Nanobody edits against a GTP-dependent dephospho-CoA kinase

The surface this nanobody covers combines a leucine-bearing helical stretch, an acidic patch, and neighbouring loops and strands, with arginines among them. It belongs to the GTP-dependent dephospho-CoA kinase of Candidatus Marsarchaeota, and the sequence shown may be just one domain. All structures and binding changes here are computed by a model, and none is measured.

Target sequence: MPRLVWTLPLKLRPKLARPLDKVYSAHEFEKLISRVNPRRLVTVGDIVTASVIQKGIVPKIGIIDGKTKRERTDINLPFNLKKAKTWNPAGSISLDAIFTLRLLIFKKSPYILFIEGEEDLLTIPALILCPNGYTVCYGQPDMGVVCIKVNKNKRGLALSIFRQMEARLYE

Starting nanobody: QVQLVESGGGLVQAGGSLRLSCAASGSITINRDTGWYRQAPGKQRELVAAINADGDIEYADSVKGRFTLSRDNAKNTVYLQMNSLKPEDTAVYYCNVFRLGYYWGQGTQVTVSS

Here is the predicted structure of the unmutated complex.
Amino acid sequence: MPRLVWTLPLKLRPKLARPLDKVYSAHEFEKLISRVNPRRLVTVGDIVTASVIQKGIVPKIGIIDGKTKRERTDINLPFNLKKAKTWNPAGSISLDAIFTLRLLIFKKSPYILFIEGEEDLLTIPALILCPNGYTVCYGQPDMGVVCIKVNKNKRGLALSIFRQMEARLYE
Amino acid sequence: QVQLVESGGGLVQAGGSLRLSCAASGSITINRDTGWYRQAPGKQRELVAAINADGDIEYADSVKGRFTLSRDNAKNTVYLQMNSLKPEDTAVYYCNVFRLGYYWGQGTQVTVSS
Repeated sequence: MPRLVWTLPLKLRPKLARPLDKVYSAHEFEKLISRVNPRRLVTVGDIVTASVIQKGIVPKIGIIDGKTKRERTDINLPFNLKKAKTWNPAGSISLDAIFTLRLLIFKKSPYILFIEGEEDLLTIPALILCPNGYTVCYGQPDMGVVCIKVNKNKRGLALSIFRQMEARLYE
Repeated sequence: QVQLVESGGGLVQAGGSLRLSCAASGSITINRDTGWYRQAPGKQRELVAAINADGDIEYADSVKGRFTLSRDNAKNTVYLQMNSLKPEDTAVYYCNVFRLGYYWGQGTQVTVSS
């Protein structure tokens, strides 16, 4: 059965190289996550997810690389934390990941979502699918952590980016 | 810590060839958007060649037909074969990986003498 993915066209990279919202230093990020409702927090990336869990905060969804998880054993997950897994190839957004993310957003319990592949672009569907008032955080190279409070404008930005991605079928 | 290491630069006469390599280490992979940029003294950094996760390749018009980008996912390395080099190709060449932002290497100097 062919699997549908969207890939990032080369021309879109400069737009995504800019942070999608405010960049938080380590100190600012600690203050932010102490004020955010964890049930409305989505973290994208192993480092961001590990940092909030190490402070005793369990995000609604923590999205991590399943490959990196097996190579890094310093993430201490609560024993009863629910886990899900999906496929998302590097540099892409898969339909599988979109459906899984949608399901987890509407579950009552928090989840760790393990990605077979790479997780960074899943920031985009997280912004599209999460209700207003959710906070989505991801790491920005050499700058810090970017955190976005989901609202109509930020969802619109994420949707405009997704519409520019190119659909492919994988065999 | 993530690191991109370029190699293969040097001095070459016009018409000559060089092969640049960029090896990625740490948690970063090159089987996604990667590429080569260059910066001549006093100029802005410009795209030379880039490849995405699907293998689609884009070349700057100034290098098209002379430069060839390739990728070895098993070695986590991207290559730039530079043929028919011109003095105008003199620059520091940087590789990068895009992952919601650019990860850059330290650069390797290419000098093309007339």

Residues are numbered sequentially along each chain, without an antibody numbering scheme. Every edit is made to the binder's best design so far, called the baseline, and is compared with it.

1. What does Gly101→Leu in CDR3 do? Prediction: computed binding goes down. The glycine only grazes the target's Leu16, Ala17, Gln140 and Pro141, and the leucine variant cannot be placed with confidence. There may be too little room for a side chain here.

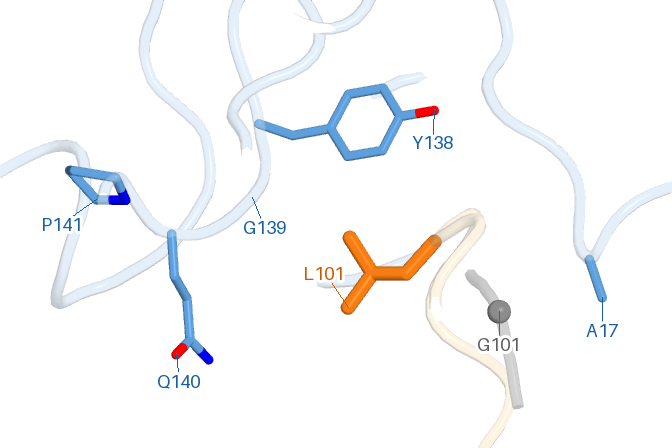
Gly101→Leu near the target's Ala17, Gln140 and Pro141, with the old residue gray, the new one orange and target residues blue. Here and below, any dashes link polar atoms that lie close in one sampled model; the discussion ignores those that don't recur across predictions.

2. How does Arg32→Ile in CDR1 fare? Prediction: it scores far below the baseline. Arginine lies against the target's Ala90 and Gly91 and forms salt bridges with Glu118 and Asp120. Isoleucine cannot pair with those acids, a likely reason that no reliable pose emerges.

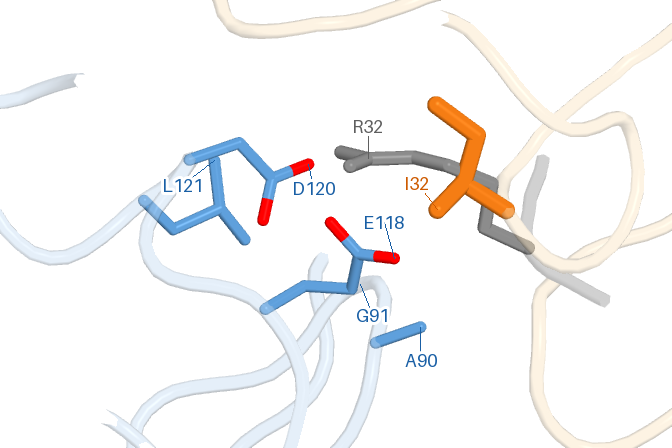
Arg32→Ile near the target's Ala90, Gly91, Glu118 and Asp120.

3. What about Arg32→Thr? Prediction: the modelled interface deteriorates sharply, and the pose is uncertain. Threonine is polar but short and neutral, so its hydroxyl is probably a poor substitute for arginine's two salt bridges.

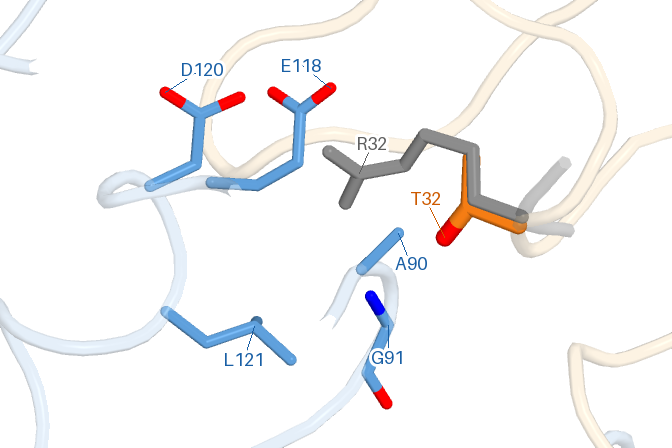
Arg32→Thr with the target's Ala90, Gly91, Glu118 and Asp120.

4. What follows from Arg32→Tyr? Prediction: the variant is expected to bind much more weakly, again without a dependable pose. Tyrosine offers reach and a hydrogen-bond donor but no charge, suggesting that bulk alone does not suit the acidic patch.

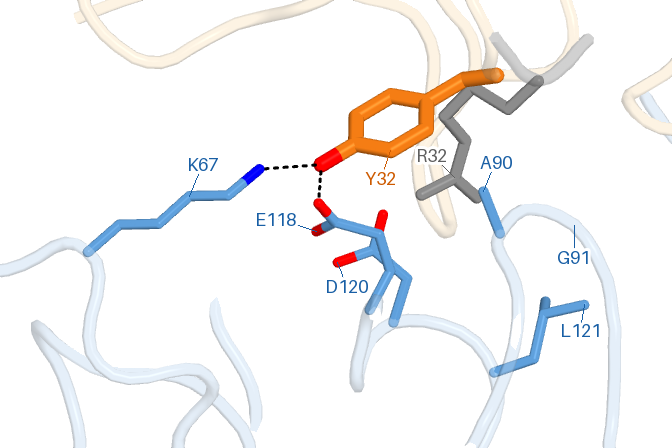
Arg32→Tyr near the target's Lys67, Ala90, Glu118 and Asp120.

5. How does Leu100→Arg in CDR3 compare? Prediction: computed binding drops steeply. Leucine nestles among the target's Leu16, Asp120, Leu121 and Tyr138, while its backbone hydrogen-bonds to Gln140. The arginine variant has no trustworthy pose. Despite the nearby acid, this largely hydrophobic pocket probably cannot accommodate a long, charged side chain.

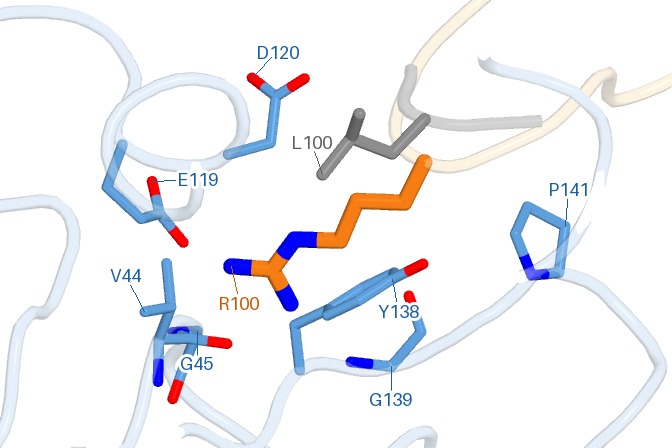
Leu100→Arg, laid onto the earlier pose, near the target's Glu119, Asp120 and Tyr138.

6. What does Asp54→Ala in CDR2 do? Prediction: the modelled interface improves greatly, and this design becomes the baseline. Alanine gives up a hydrogen bond to the target's Thr7 and a salt bridge with Arg168, yet still rests against both. The binder's Ala53 now meets the target's Gly91, and the binder's Tyr102 meets the target's Arg13. Perhaps the smaller, neutral residue lets the loop seat better, outweighing the lost polar bonds.

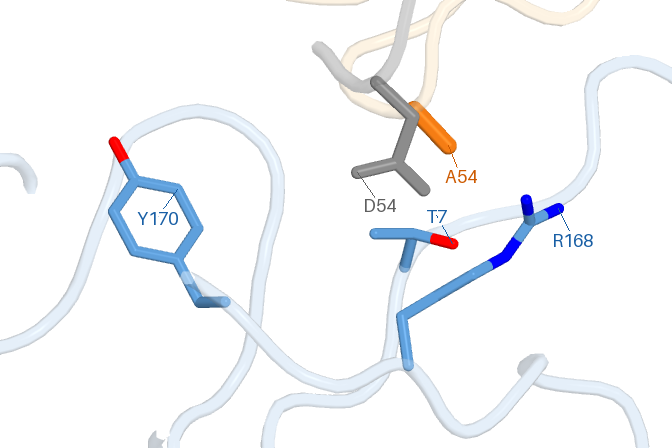
Asp54→Ala beside the target's Thr7, Arg168 and Tyr170.

7. What happens with Asn52→Val in CDR2? Prediction: it scores well below the new baseline. Asparagine hydrogen-bonds to the backbone of the target's Leu8 and leans on Leu10. Valine's side chain cannot make that bond, which may be why the model finds no convincing placement.

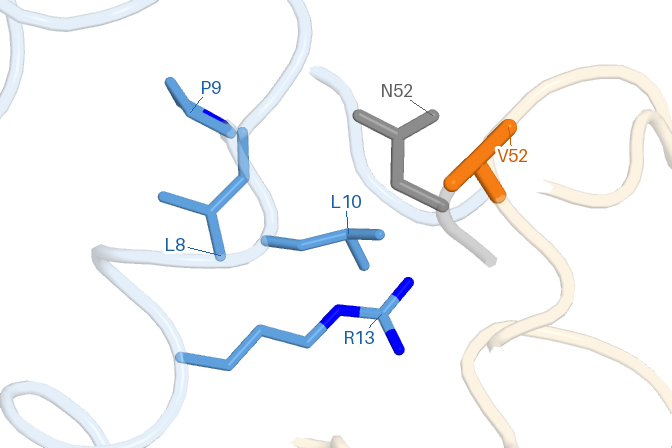
Asn52→Val near the target's Leu8, Pro9 and Leu10.

8. How does Asp33→Met in CDR1 fare? Prediction: computed affinity falls. Methionine keeps aspartate's contact with the target's Arg13 and also reaches Ala90 and Gly91, but the pose shifts. The binder's Arg32 loses those same two partners and its salt bridge to Glu118. Methionine appears to displace a useful neighbour, and new hydrogen bonds to the target's Glu118 and Tyr170 do not compensate.

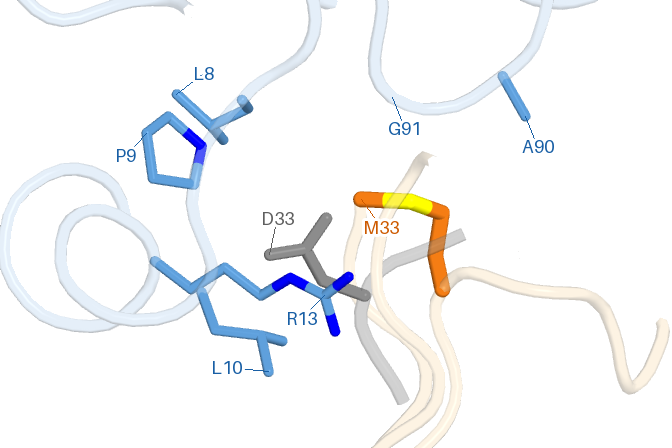
Asp33→Met near the target's Arg13, Ala90 and Gly91.

9. What comes of Ser27→Thr in CDR1? Prediction: computed binding is about level, and the baseline stays. Serine rests against the target's Lys67, whereas threonine merely brushes it. That contact seems to contribute little.

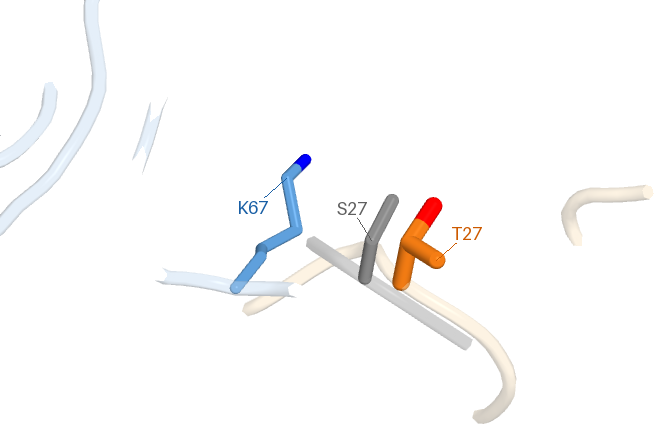
Ser27→Thr beside the target's Lys67.

10. What does Asn52→Trp do? Prediction: the modelled interface deteriorates badly, leaving no credible pose. Tryptophan is probably too large to reproduce asparagine's hydrogen bond to the target's Leu8 backbone. Together with valine, it suggests that hydrophobic surface near Leu10 cannot replace that bond.

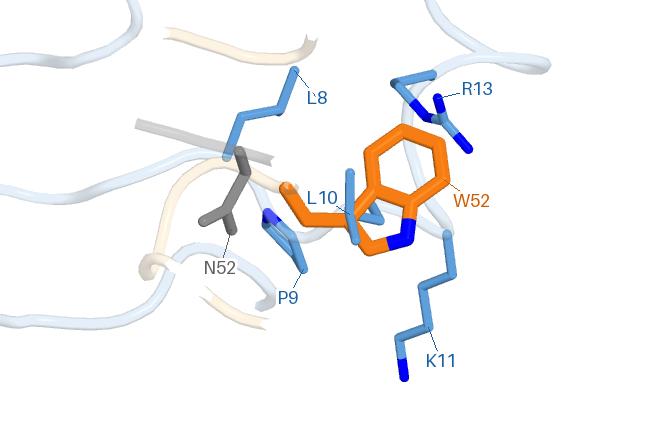
Asn52→Trp, laid onto the earlier pose, near the target's Leu8, Leu10 and Arg13.

11. How does Arg99→Lys in CDR3 compare? Prediction: it scores about the same, so arginine stays. Arginine forms salt bridges with the target's Asp65, Glu118, Glu119 and Asp120, while lysine retains only the packing against Asp120. The contacts do not explain the tie, though a positive charge near the acids may be enough.

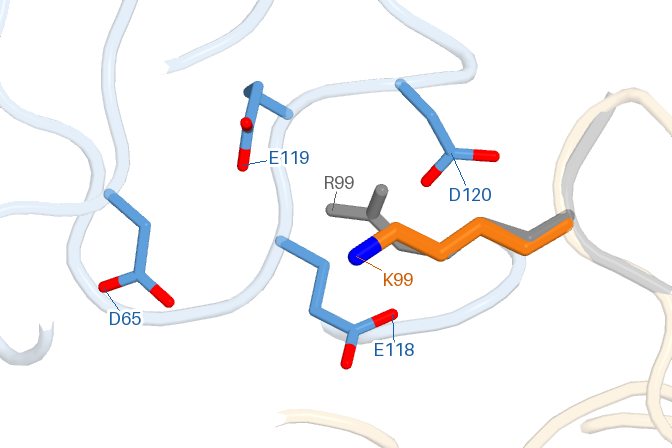
Arg99→Lys with the target's Asp65, Glu118, Glu119 and Asp120.

12. What follows from Arg32→Ser? Prediction: the variant is expected to bind more weakly. Serine still touches the target's Ala90 but loses Gly91 and both salt bridges. The binder's Thr29 gains a hydrogen bond to the target's Glu118, and the binder's Arg99 packs against that same acid. These contacts may soften the loss relative to the earlier replacements.

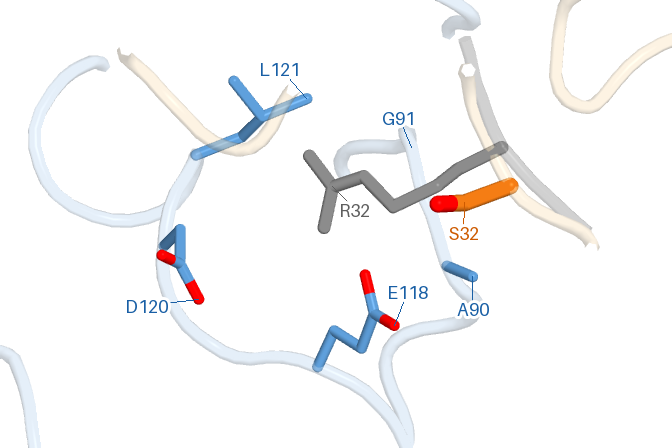
Arg32→Ser near the target's Ala90, Gly91, Glu118 and Asp120.

13. What happens with Phe98→Leu in CDR3? Prediction: computed affinity rises, and the edit joins Ala54 in the baseline. Leucine loses the target's Leu8 but keeps Arg13, Leu16 and Ala17. The binder's Thr29 and Ala50 gain packing on the target's Glu118 and Arg13 respectively, while its Asp33 and Tyr102 leave Arg13. The backbone hydrogen bond of the binder's Leu100 moves from Gln140 to Asp120. A smaller hydrophobic side chain may let the loops settle more comfortably.

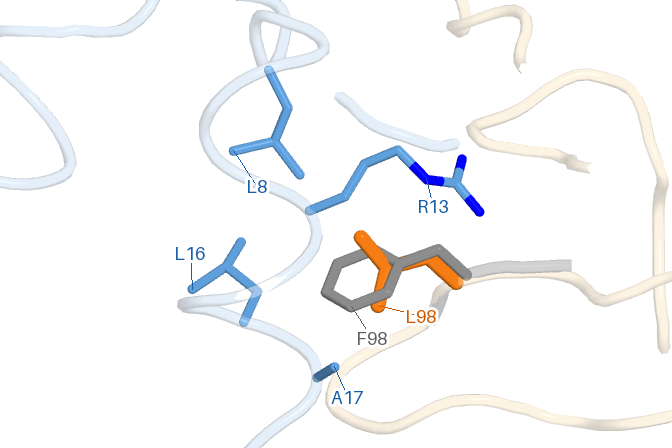
Phe98→Leu among the target's Leu8, Arg13, Leu16 and Ala17.

14. How does Leu100→Ile fare? Prediction: it scores below the baseline. Isoleucine keeps the target's Thr123 and Tyr138 and picks up Leu20, but loses Leu16, Asp120 and Leu121, and its backbone bond returns to Gln140. The binder's Leu98 also loses the target's Ala17, and its Arg99 loses the bridge to Glu119. Branching next to the backbone probably fits this pocket less well.

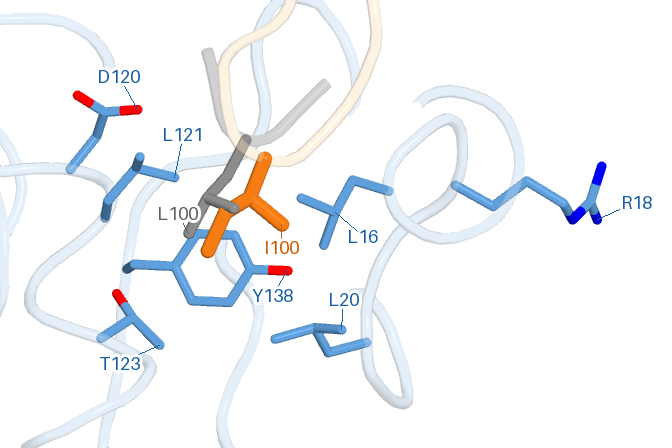
Leu100→Ile among the target's Leu16, Leu20, Leu121, Thr123 and Tyr138.

15. What does Gly35→Leu in CDR1 do? Prediction: computed binding goes down sharply. Glycine makes only a glancing contact with the target's Arg13, and the leucine variant has no reliable pose. A side chain here may take up space that the interface needs.

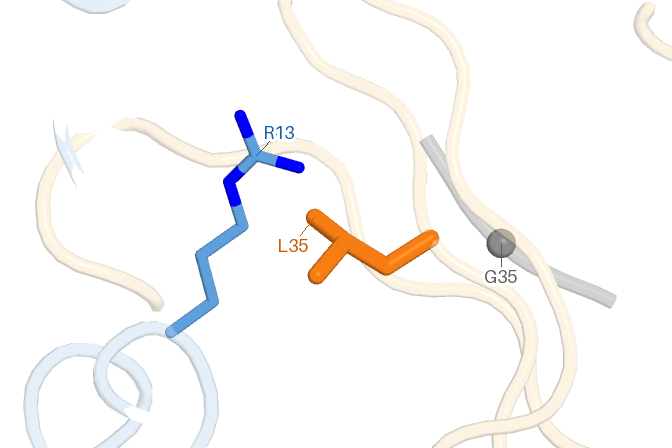
Gly35→Leu beside the target's Arg13.

16. What about Arg32→Lys? Prediction: the modelled interface deteriorates greatly. Lysine bridges to the target's Asp65, Glu119 and Asp120 and packs against Glu118, but leaves Ala90 and Gly91. The pose shifts, separating the binder's Ala53 from the target's Gly91 and its Ala54 from Arg168. Charge alone is apparently insufficient, and arginine's reach and flat guanidinium group probably matter too.

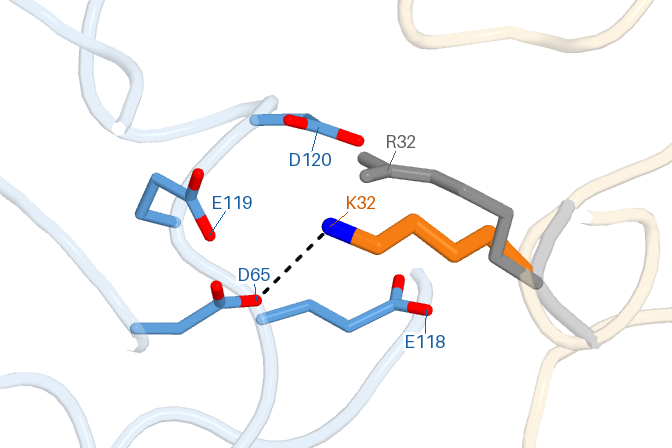
Arg32→Lys near the target's Asp65, Glu118, Glu119 and Asp120, with the old binder laid onto the new pose.

17. How does Leu98→Ile compare? Prediction: computed affinity falls a long way. Isoleucine keeps the target's Arg13 but loses Leu16 and Ala17, and a new salt bridge from the binder's Asp33 to Arg13 does not make up for it. Leucine and phenylalanine both branch farther from the backbone, which may help them reach the helix.

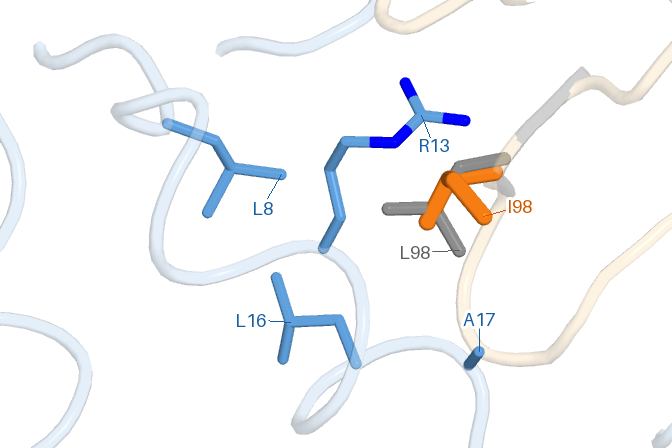
Leu98→Ile near the target's Leu8, Arg13, Leu16 and Ala17.

18. What comes of Gly35→Asp? Prediction: the variant is expected to bind far more weakly. Aspartate turns a faint contact with the target's Arg13 into a salt bridge, but the pose shifts and the binder's Arg32 leaves the target's Ala90 and Gly91. As with leucine, adding a side chain seems disruptive, even when its charge is complementary.

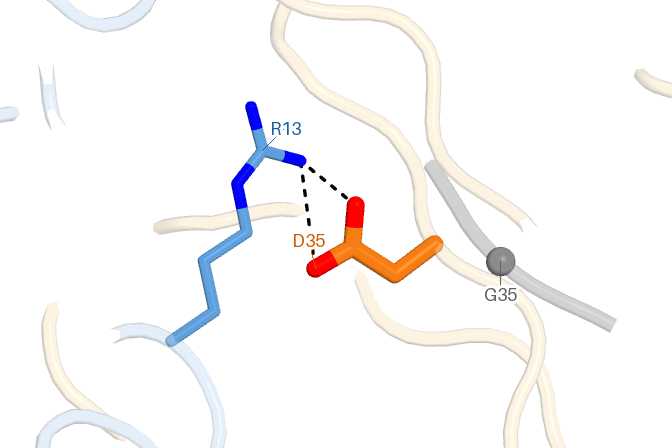
Gly35→Asp beside the target's Arg13.

The best design overall carries Asp54→Ala and Phe98→Leu. It is predicted to bind much more tightly than the starting nanobody, and its interface is modelled with confidence.

Final nanobody: QVQLVESGGGLVQAGGSLRLSCAASGSITINRDTGWYRQAPGKQRELVAAINAAGDIEYADSVKGRFTLSRDNAKNTVYLQMNSLKPEDTAVYYCNVLRLGYYWGQGTQVTVSS

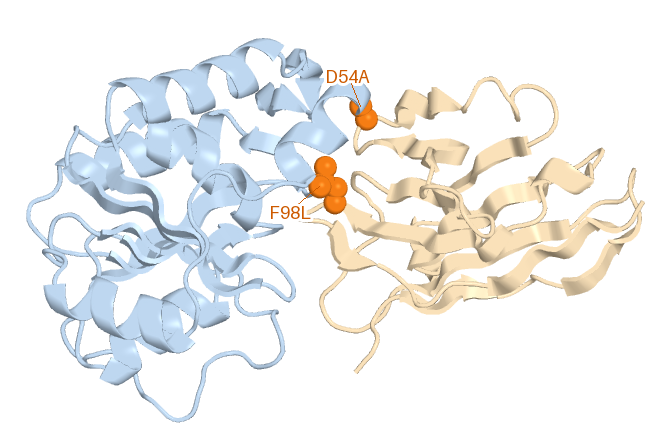
The final complex, with the target pale blue, the binder pale orange and the side chains that differ from the start as orange spheres.

The predictions favor a binder with arginine at position 32, lying against the target's Ala90 and Gly91 while pairing with Glu118 and Asp120. Position 99 faces the same acidic patch but accepts arginine or lysine. Leucines at 98 and 100 supply the hydrophobic fit, the first against the target's Arg13, Leu16 and Ala17, the second among Leu16, Leu121, Thr123 and Tyr138. In CDR2, the preference is for asparagine at 52, bonded to the target's Leu8 backbone, and a small, neutral alanine at 54, beside Thr7 and Arg168.

The predictions also favor keeping glycine at 35 and 101, and avoiding isoleucine at 98 or 100, arginine at 100, hydrophobic replacements at 52 and methionine at 33. On this surface, an added salt bridge appears to count for less than side chains shaped to leave the neighbouring contacts in place.